# A helical minibinder against an LPP20-like domain

The target is a lipoprotein LPP20-like domain-containing protein from Candidatus Calescamantes bacterium.

Target sequence: MIRKYVSFLIIVSLTSLWFACAKKEPEWVKRGSGAFPNEQKIYGVGVANQTPSEAMDRTRCDTRARAELAKILNTYVASLVTDFMENNRDFFNPDKEGLDEFTQSIVKTVTEATLVGSQIIDRYIDEDKKIHYCLAVLEINNALMNLSDKMKEAARQQHRALVKEKSDEMLKKLDEELKKKTERGF

The site was a mostly helical surface, flanked by loops and short stretches of strand. The starting binder had 64 residues, forming two helices joined by a loop.

Starting sequence: NIQDKYEELYEEFDEKADELDEELTDYLDSGGAKTPDDIIEAFKKYFKKLSKLWAEFYKKVRAL

Structure prediction before any mutation:
């Protein structure tokens, strides 16, 4: 009777230890970015199938998480760029090729900022499904300030081109006046 | 000369743009924007103000 009771207590105790070690599924696995309301951050969730190489599983997951961040940020950036270009049409007019190149440069800048500025802050492995999850975060303020800096630099380049064109026009006008004096005269 | 006048106008623009950058940064750091959508709206307002500065600067450069 005592030996049976002792064996039962040992079995129950061991079972409790295993449950206590099991990691609970975080909310962000199911909810994604919806698990983080009212924050100045955006979140991307990566998903990768488990393979024999855990290092490769982590790398693949991380890449996918950052790709999701870049997609989300590009959506916000597209809205901002559209509003900015519409408000500055007289300045950034009108060459479609030049506009397309400017837009592509902004998208590239945002993608690069996401790769540099993002961090993997959590991981979860579903051992039953053999799936790796990872969570990337990006401070949206810093990414959008970098966008602002690039837009100001692009404006600076346009202003330099305008100043150069105006200087060339003045030199041309001076040359025309010298030709007129020579032809009139003497 | 036109180059010197352009540089003076650009410095005036740049100083005013830096003030807008500081205003936006202070607003964001104060916790005025709580969500990504709030942050986007703050940047839209900021870009509207910046667009006005650029329009004023551009008009002055064209008048040189």

All structures and binding effects here were computed predictions, not measurements. Each trial altered the reference, meaning the best design up to that point.

## The binder's loop and second helix

The first trial combined K34N and K44E. Binder Lys34 had hydrogen-bonded to target Glu39, backbone to backbone, while Lys44 had touched the target's Ser79 and Leu80 and formed a salt bridge with its Asp83. The variant was predicted to perform like the reference and was set aside. Asn34 preserved the backbone bond and Glu44 kept only the Leu80 contact, suggesting that the salt bridge was dispensable.

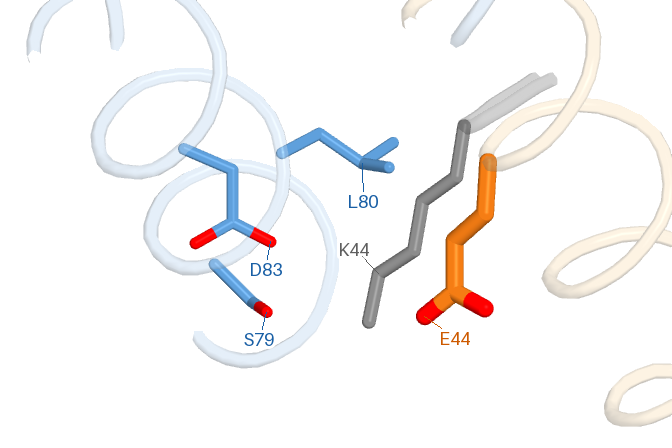
K44E beside target Ser79, Leu80 and Asp83, with the old side chain gray, the new one orange and the target's residues blue. Here and below, any dashes link polar atoms that lie close in one sampled model; the text counts only contacts that most of the models share.

G31A altered a binder loop glycine that had no stable contact with the target. The edited binder was expected to bind just as strongly, and the reference stood. Ala31 also made no lasting contact, so its methyl group probably had little to contribute.

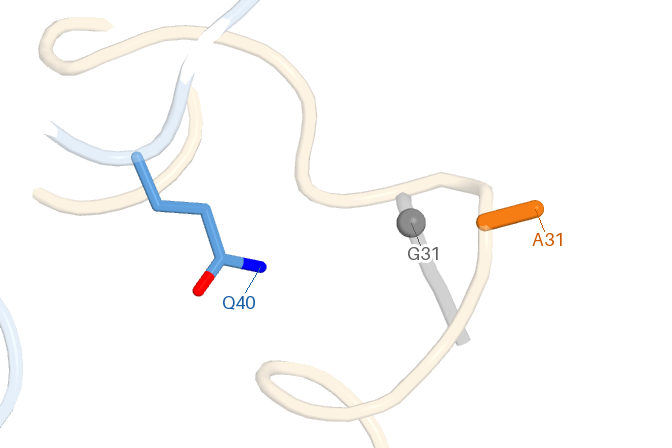
G31A near target Gln40.

P36V and R62M came next, at opposite ends of the second helix. Binder Pro36 had rested on target Ile42 and Tyr76, and the backbone of Arg62 had bonded to target Lys166. Computationally, the variant compared favorably with the reference and replaced it. Met62 kept that bond, while Val36 added packing against target Gln40, Lys41 and Ile140 and a backbone hydrogen bond with Glu39. Valine has the backbone NH that proline lacks, a plausible explanation, although neither change was tested alone.

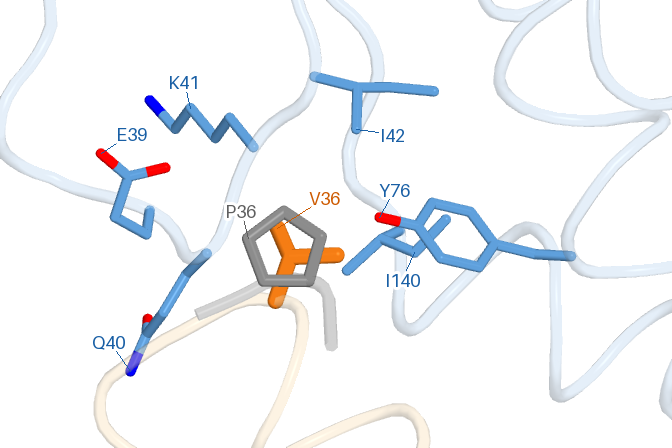
P36V among target Glu39, Gln40, Lys41, Ile42, Tyr76 and Ile140.

## Polar groups along the target's helices

F43Y added a hydroxyl to a second-helix ring that had lain against target Leu144 and Met145. Predicted binding strength held steady, and the change was not kept. Tyr43 hydrogen-bonded to target Asn141 but lost the Met145 contact, perhaps an even trade.

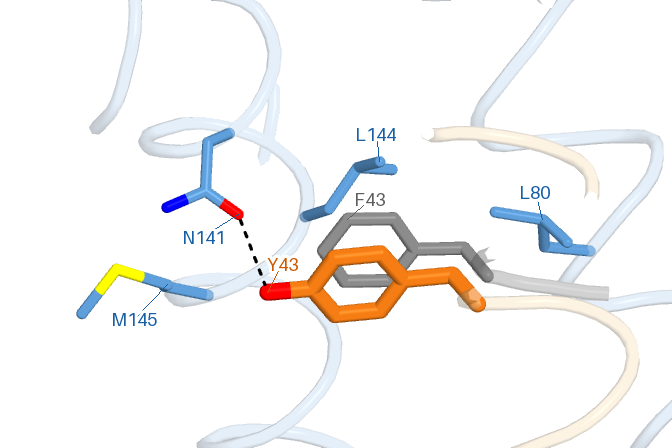
F43Y with target Leu80, Asn141, Leu144 and Met145.

F57Y made the same substitution farther along the helix, where binder Phe57 had packed against target His159. Here modelled binding improved, and the variant became the reference. Tyr57 kept the packing and hydrogen-bonded to the histidine, as did binder Glu7. An imidazole ring can donate and accept hydrogen bonds, so it probably benefited from these polar partners.

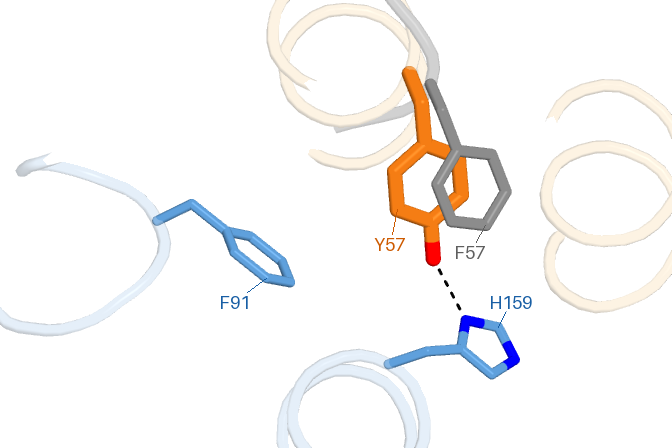
F57Y beside target Phe91 and His159.

D21Q removed a first-helix charge that had formed a salt bridge with target Lys152. The variant's predicted association was favored over that of the reference, and the change was carried forward. Gln21 hydrogen-bonded to the lysine and also reached target Met145. A longer, neutral side chain may have suited a spot that also lay near the target's acidic Asp149.

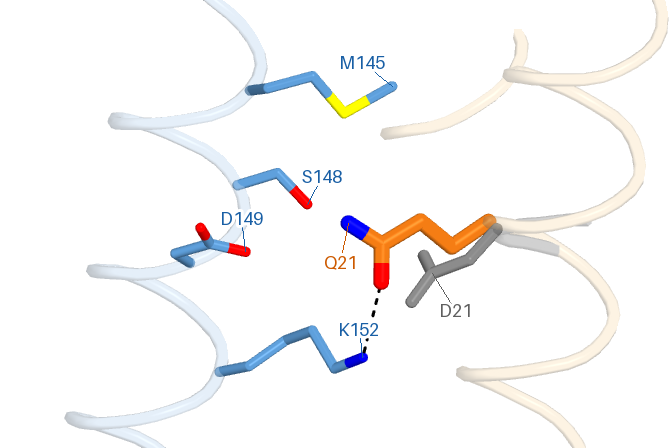
D21Q with target Met145, Ser148, Asp149 and Lys152.

The next trial joined Q21E, I40P and F43Y. Besides the contacts of binder Gln21, it involved Ile40, which lay on target Tyr76, and Phe43, which touched target Leu80, Leu144 and Met145. This binder was predicted to underperform the reference by a wide margin and was discarded. Glu21 formed a salt bridge with target Lys152 but sat close to the like charge of Asp149. Pro40 may have distorted the helix, since binder Val36 lost its packing on target Ile42 and Tyr76. Tyr43, again bonded to target Asn141, had been harmless alone and was the least likely cause.

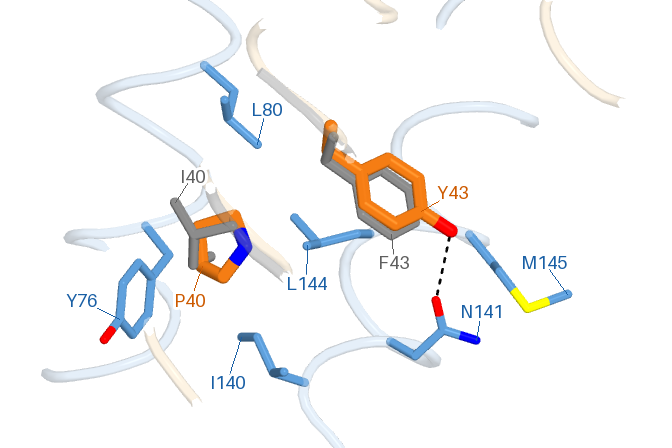
F43Y and I40P with target Tyr76, Leu80, Ile140, Asn141, Leu144 and Met145.

Q3A, F47A and Y57D shortened three binder side chains. Gln3 had grazed target Ser167, Phe47 had packed against target Leu80, Leu147, Ser148 and Met151, and Tyr57 had engaged target Phe91 and His159. The edited binder was expected to bind about as strongly, and the reference stayed. Ala3 had no lasting contact and Ala47 very little, but Asp57 still hydrogen-bonded to the histidine. New contacts from binder Tyr10 to target Arg160, and from binder Asp14 to target Arg156, may have offset the lost packing.

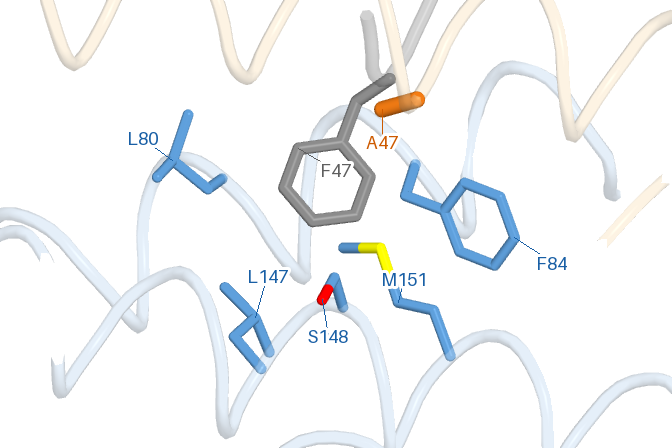
F47A with target Leu80, Phe84, Leu147, Ser148 and Met151.

Y57F removed the hydroxyl through which binder Tyr57 had bonded to target His159. Computationally, this variant bound far less favorably than the reference and was dropped. Phe57 still lay against the histidine, but the hydrogen bonds from both position 57 and binder Glu7 disappeared. Together with the tolerance of aspartate, this suggested that a polar partner mattered more here than a ring.

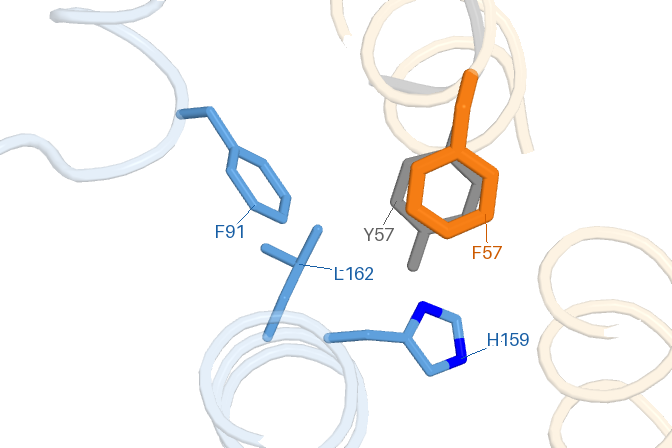
Y57F near target Phe91, His159 and Leu162.

## The binder's first helix and its neighbors

Y10F was paired with F43Y. Binder Tyr10 had rested on target Arg156 and His159, and Phe43 on target Leu80, Leu144 and Met145. Predicted binding strength grew, and both changes entered the reference. Phe10 also reached target Ala155, and binder Asp14 gained a salt bridge with target Arg156. Tyr43 hydrogen-bonded to target Asn141 and to the backbone of Met145. F43Y had been neutral in an earlier background, which hinted at a role for Y10F without isolating it.

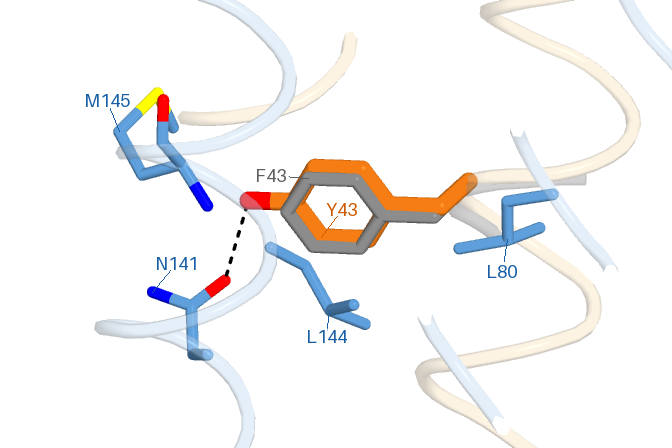
F43Y beside target Leu80, Asn141, Leu144 and Met145.

E7S shortened the binder glutamate that had leaned on and hydrogen-bonded to target His159. Modelled binding got worse, so Glu7 was retained. Ser7 made no stable contact, probably because it was too short to reach the histidine.

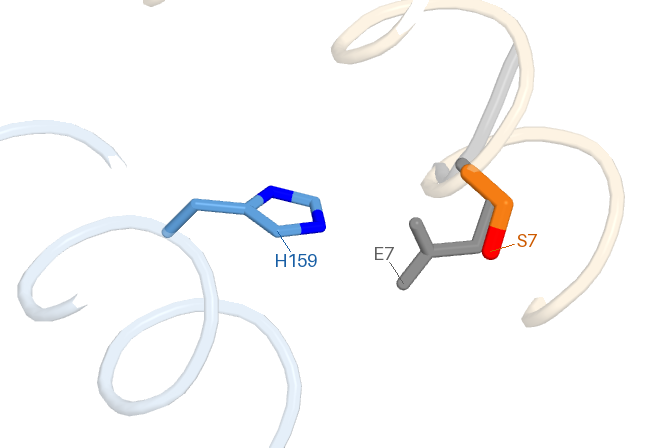
E7S near target His159.

I2L, D18H and A55Q were tried together. Binder Ile2 had packed against target Met170, Asp18 had formed a salt bridge with target Lys152, and Ala55 had brushed target Asn88. The predicted association was favored over that of the reference, and all three were adopted. Leu2 only grazed the methionine and His18 had no lasting contact, whereas Gln55 hydrogen-bonded to the backbone of target Asn87. That bond was a plausible source of the gain, though the changes were never separated.

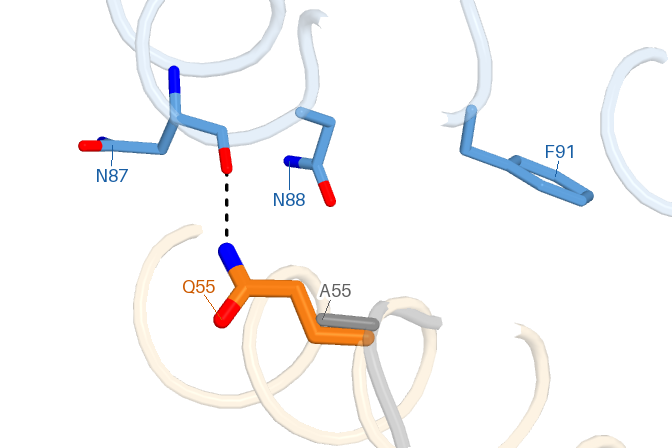
A55Q with target Asn87, Asn88 and Phe91.

F10W, K34R and I40V followed. Binder Phe10 had covered target Ala155, Arg156 and His159, Lys34 had skimmed the target loop around Glu39, and Ile40 had touched target Tyr76 and Leu144. The variant was predicted to match the reference and was not kept. Trp10 and Arg34 reproduced the old contacts, while Val40 lost the leucine. The similar chemistry of each replacement probably explained the tolerance.

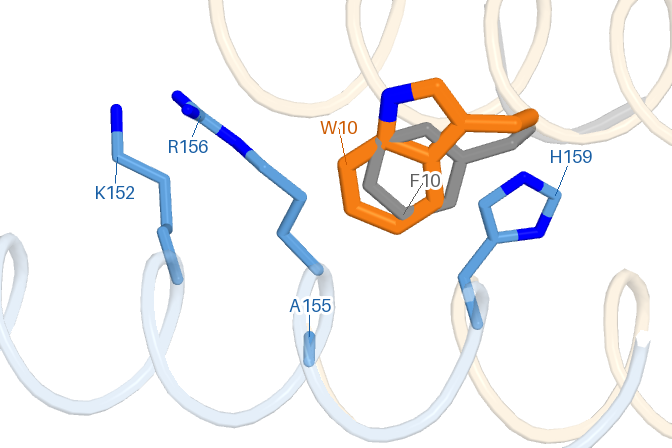
F10W with target Lys152, Ala155, Arg156 and His159.

## Nonpolar packing along the second helix

I39Q placed an amide where binder Ile39 had packed against target Gln40 and Ile140. The edited binder was expected to bind less strongly and was rejected. Gln39 touched the same residues, so its contacts did not explain the loss, though a polar group may have been a poorer neighbor for the target's isoleucine.

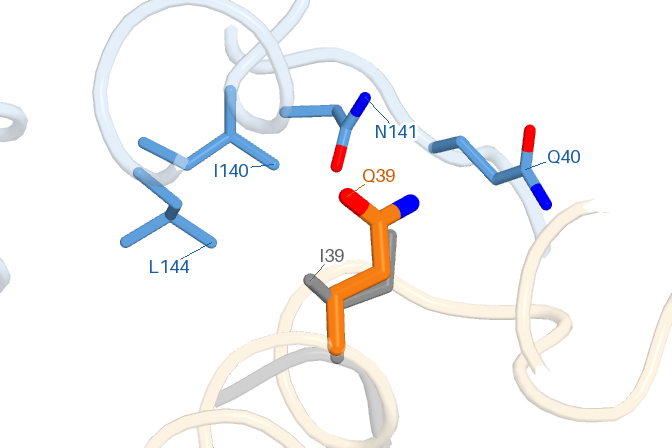
I39Q among target Gln40, Ile140, Asn141 and Leu144.

Another trial combined D14E, L28R and Y43H. Binder Asp14 had paired with target Arg156, Leu28 had grazed target Asn141, and Tyr43 had bonded to that asparagine while packing on Leu144 and Met145. Computationally, the variant bound much less favorably, leaving the reference in place. Glu14 kept the salt bridge and Arg28 made only glancing contacts. His43 touched target Leu80 and Leu144 but lost Asn141 and Met145. A smaller, more polar ring may have fitted poorly, although the other changes could have contributed.

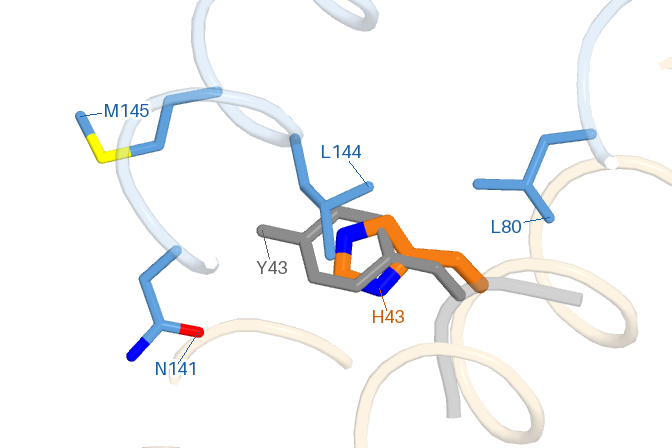
Y43H with target Leu80, Asn141, Leu144 and Met145.

D14G, F47H and Y57F altered the binder's salt bridge to target Arg156, its packing in the patch around target Phe84 and Met151, and one of its hydrogen bonds to target His159. Predicted binding strength shrank sharply, and the variant was discarded. The binder shifted position, and none of the new residues held a stable contact. Y57F had already been costly alone, and a helix-loosening glycine and a polar ring facing a greasy patch may have added to the damage.

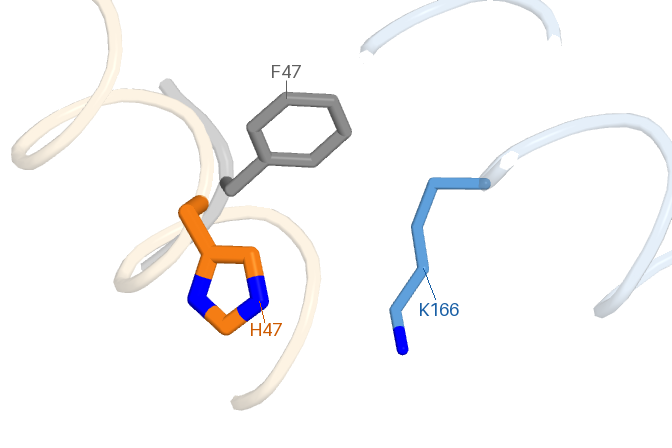
F47H and target Lys166, with the old binder laid onto the new pose.

F10S, V36F and Y43G replaced binder residues that had gripped the target around Arg156, from Glu39 to Ile42, and around Leu144, respectively. Modelled binding got much worse, and none was kept. Ser10 and Gly43 scarcely reached the target, while Phe36 retained target Ile42 and Ile140 but lost the backbone bond to Glu39. Removing two rings and adding bulk at the helix tip probably spoiled the fit, in unknown proportions.

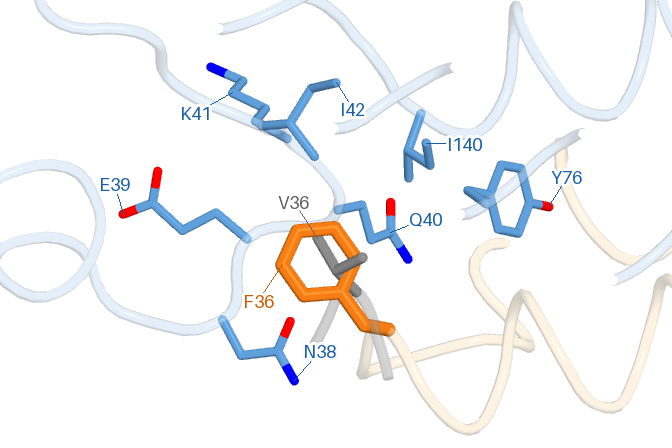
V36F with target Asn38, Glu39, Gln40, Lys41, Ile42, Tyr76 and Ile140.

## What the target favored

The best design carried I2L, Y10F, D18H, D21Q, P36V, F43Y, A55Q, F57Y and R62M. It was predicted to bind far better than the starting design, with a confidently modelled interface.

Final sequence: NLQDKYEELFEEFDEKAHELQEELTDYLDSGGAKTVDDIIEAYKKYFKKLSKLWQEYYKKVMAL

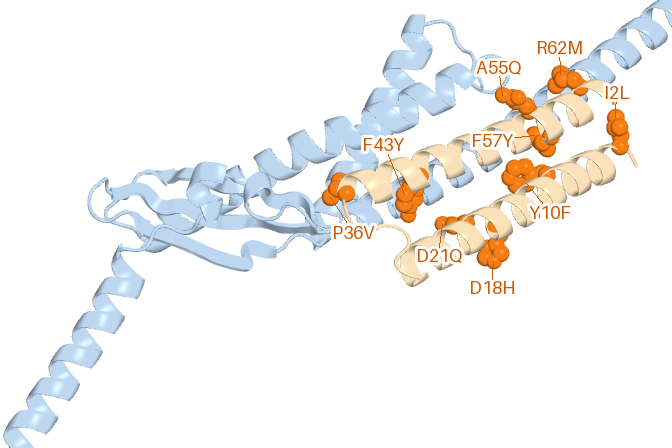
The final complex, with the target pale blue, the binder pale orange and the side chains that differ from the start as orange spheres.

The predictions most clearly favored hydrogen-bonding partners for target His159: tyrosine at binder position 57 and a far-reaching glutamate at 7. They also favored neutral glutamine at 21, by target Met145 and Lys152, and isoleucine at 39, against target Ile140. Combined changes gave less certain support to valine at 36, glutamine at 55 and aromatic rings at 10 and 43. Binder Phe47 and Trp54 covered the nonpolar surface around target Phe84 and Phe91, although alanine at 47 was tolerated in one combination and position 54 was never varied.

The predictions argued against phenylalanine at binder position 57, serine at 7 and glutamine at 39. More tentatively, they disfavored an acid at 21, proline or glycine within the helices, a bulky ring at 36 and histidine at 43 or 47.